Mutations in a minibinder against a flavodoxin family protein

The target was a flavodoxin family protein from Nocardioides aquaticus.

Target sequence: MSYAPDGRPLALVVVESMRGNTEAVAHVVAQALERVSYGVTLHEVGDPTMPTGRLDTDLVVVGAPTHAFSLTRPSARADAARHGASAAAVRTGLREWLSEVTPAHGRRVPLLAFDTRVQRARRLRGAAGPRACVLARHRGFAVHRRPGSFMVADNVGPLLGGELARAEIWVTTAVADLAPRPGRQHEPVAAAR

Starting binder, the first template: PPLPPFPKLTPRQQDFLQRILTPDDDYDYDDDDDYYDYLSYDDDEDDLLDELWDYFEEEAKNHPSIYPPSPDSFIDFLLEMLEDQGVPLPP

Computed backbone of the complex, before any changes:
Amino acid sequence: MSYAPDGRPLALVVVESMRGNTEAVAHVVAQALERVSYGVTLHEVGDPTMPTGRLDTDLVVVGAPTHAFSLTRPSARADAARHGASAAAVRTGLREWLSEVTPAHGRRVPLLAFDTRVQRARRLRGAAGPRACVLARHRGFAVHRRPGSFMVADNVGPLLGGELARAEIWVTTAVADLAPRPGRQHEPVAAAR
Amino acid sequence: PPLPPFPKLTPRQQDFLQRILTPDDDYDYDDDDDYYDYLSYDDDEDDLLDELWDYFEEEAKNHPSIYPPSPDSFIDFLLEMLEDQGVPLPP
């Protein structure tokens, strides 16, 4: 539900990425949300300006690469970063950020999740997106629709052809039930009895 | 066969791993009730996956020609572990 009078509904997009594949999906997601009239803020997890605490946005979208059927942990990020390390990125992934946020008091904040994973796992259930949904639900977010999952050719990538187009369709479809319909009503609507 | 000694799994852990390794050929985006069951994936199950990955990674260091450190090899490692412990493999 939109809450921003005189303004666009606000979406916060937070992405964990180490090889660029999940970040590429996040950029398409952000662009798609802007096309349907969200004001969008996009952060890579570990960004020092990233919001924490009580979130007062109209939508949160989170994305992460799948590691061992789940979200990364600090040890996995440390292993990945040994060849070009950023210590801040190693300590904070999506798992940790989700432990630092809640919806603002009295707010029902919808959350969407997406992940990337190798093509062989495309039909398997364990992935970063479903795990992020579990964590977000425990934090009090209203998990909205099943997570998106976008395939990479292998651990390094690239994303398979068509996956960015699929991501645009996924997020546009998922938020269609959340956005107010244009020109539908400009006066208070009394509940019919 | 050059299989390592596998960690011993409880029946609940075996059921969990069998479930996540079974392909979902009937994946239906419109069925929210099935999705909520999928969301019941808990912290103990997540901890198990991390422990098994750590074990797999150590075995890959010791046997790199058998276990290249990749997501595909991790899937094969889990399937071999279930077979070794007498758990029916997914079709």

All structures and effects on binding described here came from computation, not experiment.

(1) With L21M, D24Y, D28E and D46E, predicted binding stayed about level, and the template was kept. Binder M21 still lay against target F69, and position 28 made no lasting contact. Y24 kept the backbone hydrogen bond to target R123 but exchanged the R125 salt bridge for packing. E46 held target S70, R95 and R131 but released R73, and binder D43 lost its bridge to target R131.

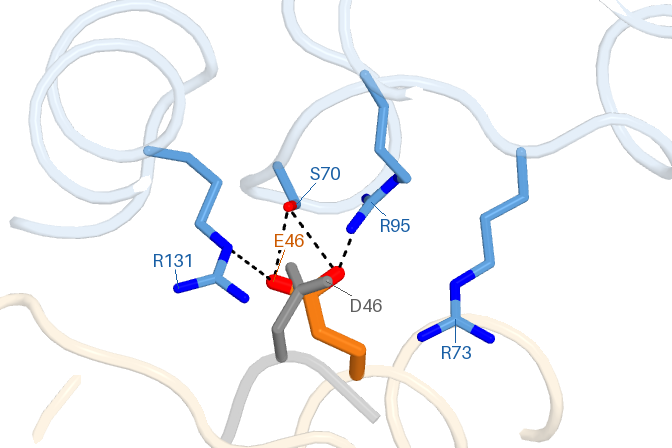
D46E beside target S70, R73, R95 and R131, with the old side chain gray, the new one orange and target residues blue. Each close-up shows one of several predicted models, with close polar atoms joined by dashes; the description keeps to bonds found in a majority of the models.

(2) D47S, W53F and E57P made the binder inferior to the template in modelled binding. S47 gave up a salt bridge to target R73, and the smaller F53 touched target A68 and A76 instead of H67 and A68. P57 removed a like charge near target D79, though proline may have strained helix 3. The binder shifted, and its D72 lost a backbone hydrogen bond to target R120.

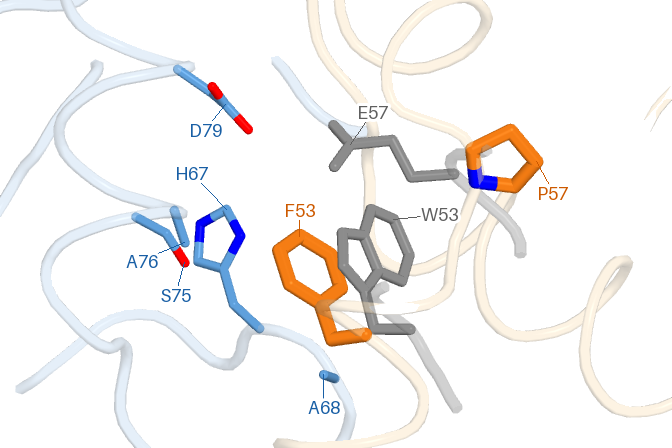
W53F and E57P with target H67, A68, A76 and D79.

(3) The computed affinity of the I20Y, P23R and L39I variant sank far below the template's. Binder I20 had rested on target F69 and P23 on target R123 and L124, while L39 had only grazed the surface. The variant could not be placed reliably, so crowding by tyrosine and repulsion between arginines remained conjectures.

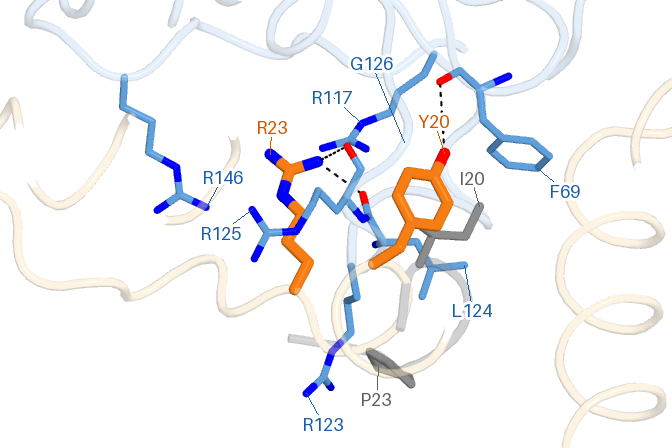
I20Y and P23R with target F69, R123, L124 and R125.

(4) With Y41F, D50E and D76E, the binder was expected to bind far less avidly than the template. Y41F removed the hydroxyl that had hydrogen-bonded to the backbone of target F69, and the other mutations lengthened acids paired with target R73 and R120. Although each change was conservative, no dependable complex emerged to show which mattered.

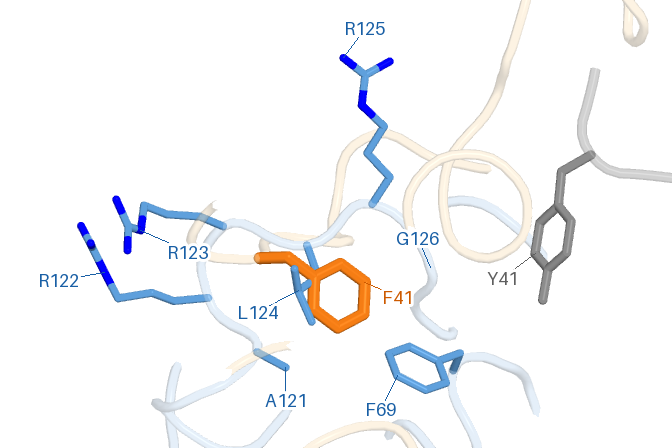
Y41F, superimposed on the template's pose, with target F69 and A121 to G126.

(5) Under D24A, L39S, D43A and D76E, predicted affinity moved sharply downward from the template's, and the binding mode became uncertain. The alanines removed acids that had paired with target R125 and R131, plausibly weakening attraction to this basic surface. The polar S39, or the longer E76 as a partner for target R120, could also have contributed.

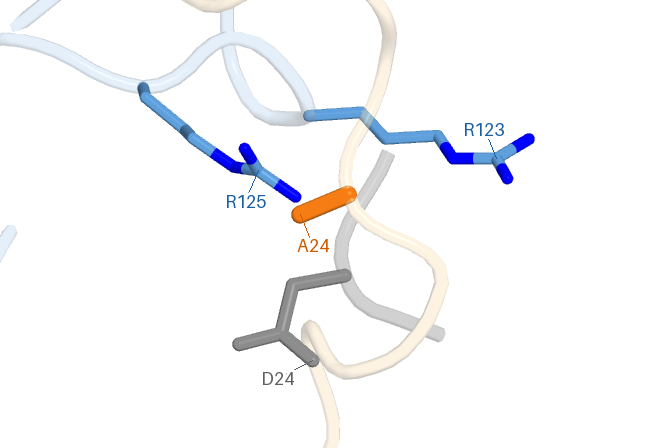
D24A with target R123 and R125.

(6) In the Y29D, D43P, D46E and P71I variant, modelled recognition of the target was poorer than the template's. D29 replaced ring packing on target R146 with a backbone hydrogen bond, and P43 forfeited the salt bridge to target R131. I71 kept target V118 but lost N155, and binder Y35 left target P147. E46 preserved all the aspartate's contacts, making it the least likely cause.

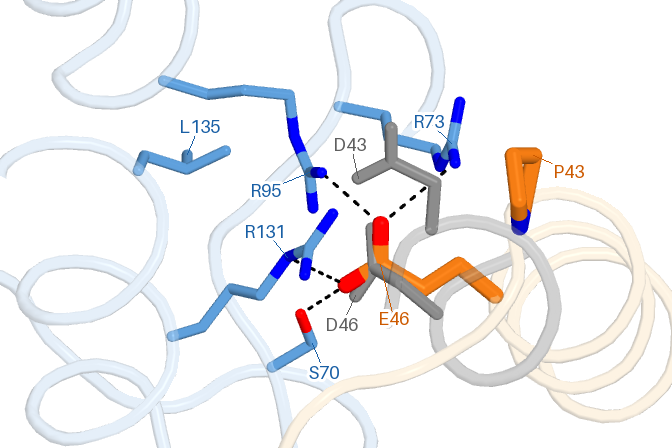
D46E and D43P with target S70, R73, R95 and R131.

(7) For T22I, Y35M, Y36W and W53V, computed binding went down relative to the template. I22 remained peripheral, M35 lay against target H144 and R146, and W36 added target V143 to its R137 contact. The small V53, however, lost the packing on target H67 and only brushed A68. That loss, along with the broken backbone bond between binder D24 and target R123, may have outweighed the gains.

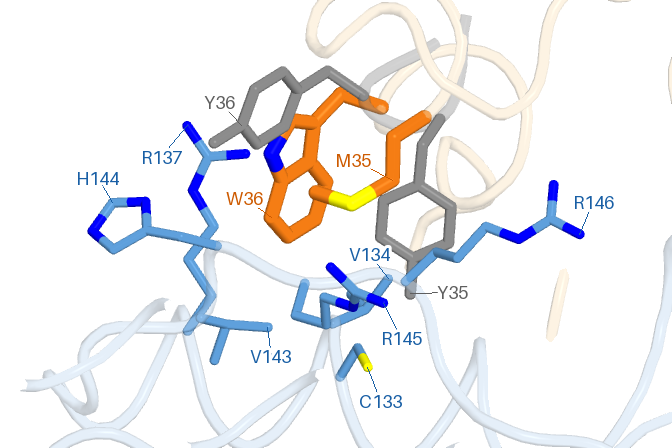
Y36W and Y35M with target R137, V143, H144 and R146.

(8) D43I, D47S and D76L left the binder far inferior to the template in predicted binding. All three removed carboxylates, which had formed salt bridges with target R131, R73 and R120, respectively. No convincing bound arrangement was found, consistent with a need for charge pairing.

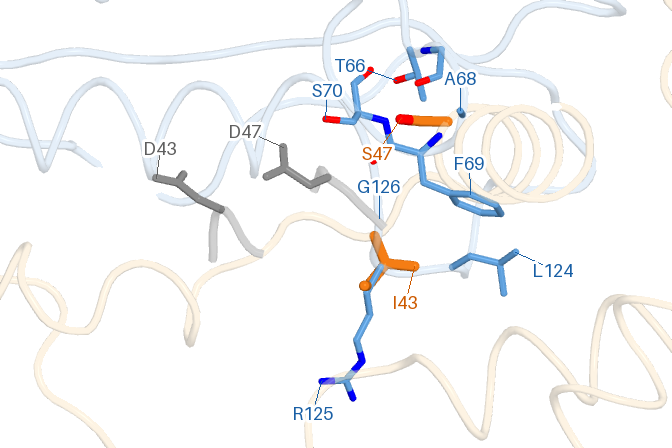
D43I and D47S, overlaid on the template's pose, with target T66 to S70 and L124 to G126.

(9) The expected affinity of the I20W, Y38E and D76Q variant fell far below the template's. It put a bulky ring at a position facing target F69, removed one from target R125 and neutralized the partner of target R120. Its own contacts could not be assigned. As in variants 4, 5 and 8, a large loss accompanied mutation of binder D76, which was not changed alone.

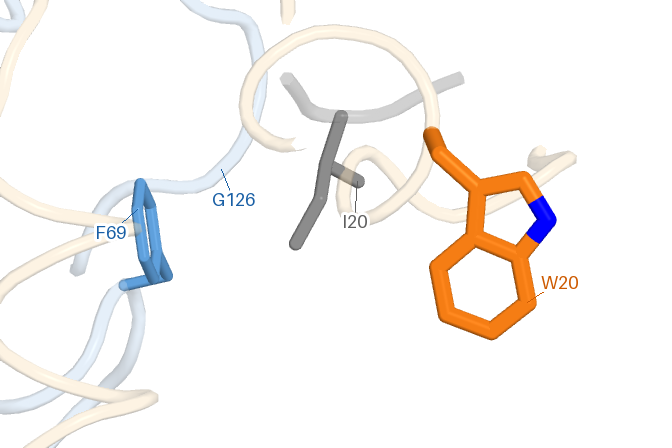
I20W, laid onto the template's pose, with target F69 and G126.

(10) With D24V, D50E and P71E, the binder was predicted to bind more avidly, and it became the template. Binder P71 had simply packed against target V118 and N155, whereas E71 hydrogen-bonded to target H67 and the A68 backbone and, through its own backbone, to N155. These bonds, unavailable to a proline side chain or nitrogen, may have driven the gain. V24 and E50 lost their salt bridges but packed against target R125 and R73, respectively, and V24 retained the backbone pairing with target R123.

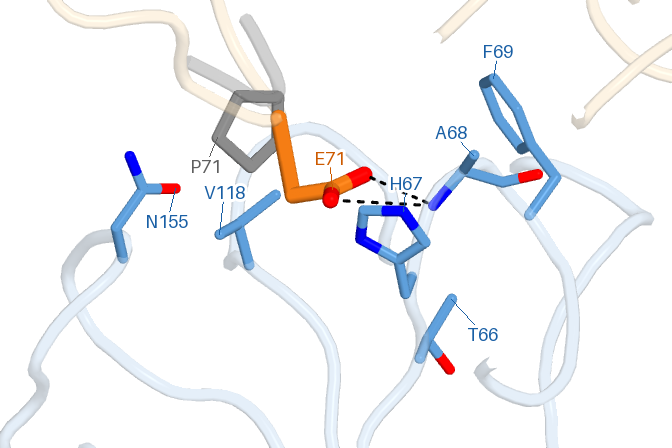
P71E with target H67, A68, V118 and N155.

(11) Under I20L, Y36L, Y41L and D46E, modelled affinity moved above the new template's, and all four were carried forward. L20 reached target R125 as well as F69. L36 kept target C133 and gained P147, giving up R137, V143 and a bond to the R145 backbone. L41 replaced the hydrogen bond to target F69 with packing on F69, R125 and G126, while E46 preserved the aspartate's polar network. Binder Y38, L39 and S40 gained backbone hydrogen bonds to target R125 and G126, suggesting that smaller side chains let this segment settle closer.

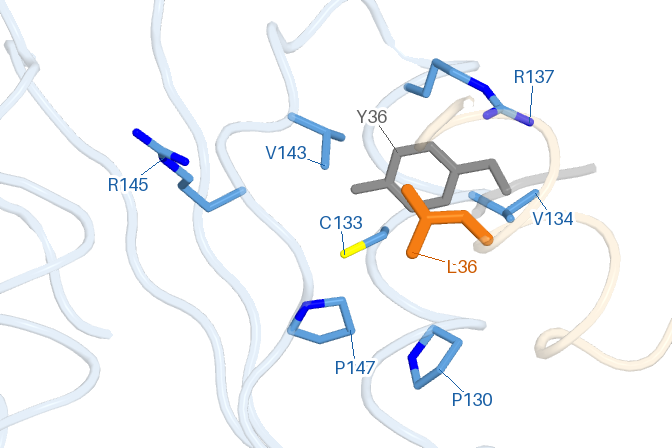
Y36L with target C133, R137, V143 and P147.

(12) In the D26L, S40A and D72N variant, predicted recognition of the target was better, making it the next template. L26 formed a backbone hydrogen bond to target R146, where the aspartate had had no stable partner. A40 extended its packing from target P130 to R131 and V134. N72 surrendered the salt bridge to target R120 but kept the backbone bond, touched target V118, and hydrogen-bonded to target A153 and D154. A neutral amide probably suited that acidic neighbor better than a carboxylate. Binder S70 and E71 also gained bonds to target D154, although binder W53 left target A68.

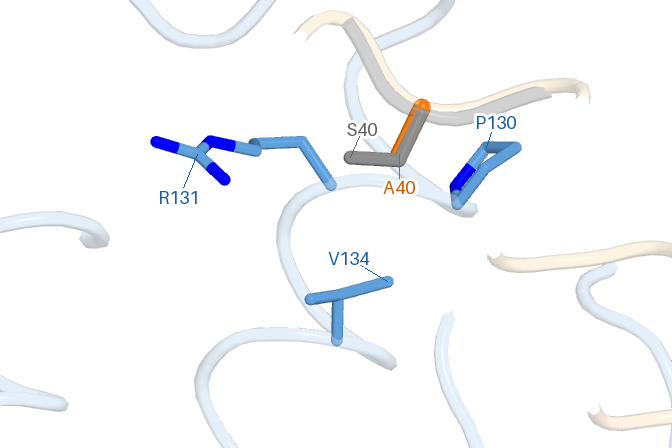
S40A with target P130, R131 and V134.

(13) With P23T, D33Y and L41N, computed binding dropped steeply from the template's, and no trustworthy complex was obtained. Binder P23 had touched target L124, and D33 had formed a salt bridge with target R137 that tyrosine could not reproduce. The polar N41 was perhaps also a poor substitute for leucine against target F69 and G126.

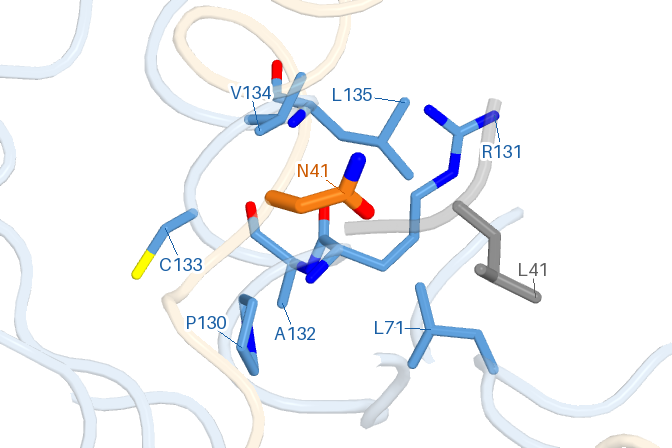
L41N, superimposed on the template's pose, with target L71 and P130 to L135.

(14) L21F, D37A, L39I and E45L made the binder inferior to the template in expected binding. F21 packed against target L124, and I39 maintained the backbone bond with target G126. A37 and L45, however, lost salt bridges to target R137 and R125. These losses offered the simplest explanation, although packing also changed elsewhere.

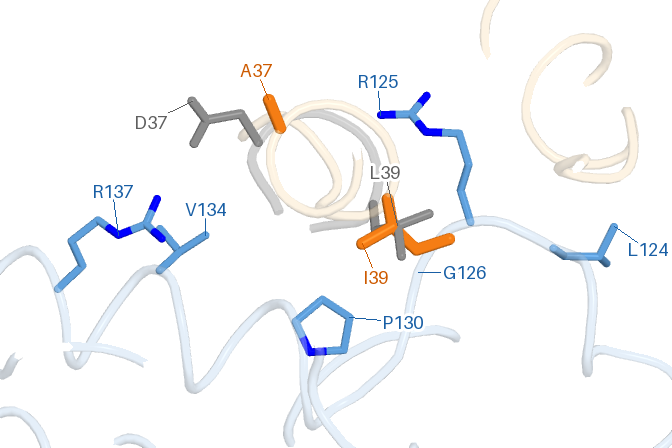
L39I and D37A with target R125, G126, P130 and R137.

(15) The predicted affinity of the L20F, Y29W, D32R and N72F variant sank below the template's. F20 kept the leucine's partners, but W29 lost a backbone hydrogen bond to target R146, and the charge reversal at binder position 32 abolished a salt bridge to the same arginine. F72 made no persistent contact, giving up the asparagine's whole network around target D154, which was probably costly.

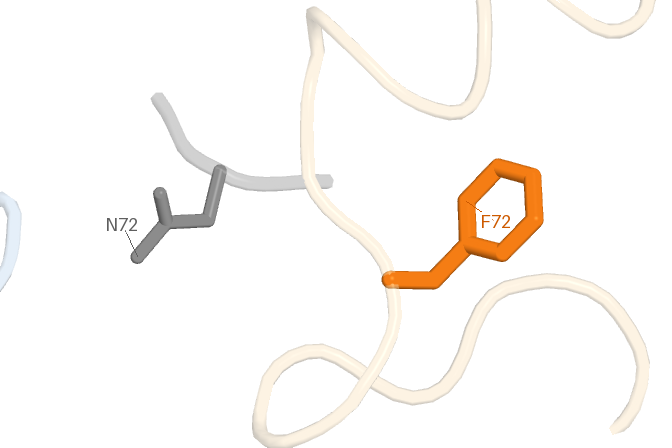
N72F, with the template laid onto the variant's pose and no target residue near enough to draw.

The best design was variant 12, with far better predicted binding than the start and a confidently modelled interface. It carried I20L, D24V, D26L, Y36L, S40A, Y41L, D46E, D50E, P71E and D72N.

Final sequence: PPLPPFPKLTPRQQDFLQRLLTPVDLYDYDDDDDYLDYLALDDDEEDLLEELWDYFEEEAKNHPSIYPPSENSFIDFLLEMLEDQGVPLPP

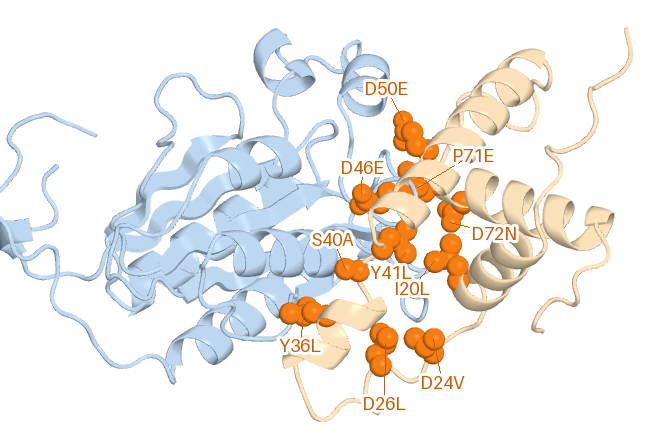
The final complex, with the target pale blue, the binder pale orange and side chains that differ from the start as orange spheres.

Because mutations came in groups, preferences at single positions remained inferences. The predictions favored acids facing the target's arginines: binder D32 at R146, D33 and D37 at R137, E45 at R125, D76 at R120, and D43, E46 and D47 at the cluster of R73, R95 and R131. They favored hydrophobic side chains around target F69, supplied by binder L20, L41, L49, F74 and L78, and a large ring at binder position 53 against target H67. Compact nonpolar residues at binder positions 36, 40 and 41 went with backbone bonding to target R125 and G126, while position 24 held target R123 through its backbone without needing a charge. Near target H67 and D154, the preference was for hydrogen-bonding side chains, binder E71 and N72.

The predictions disfavored combinations that removed several arginine-paired acids, altered binder D76, placed an aromatic ring at binder position 20 or 72, shrank W53, or introduced proline into helix 3.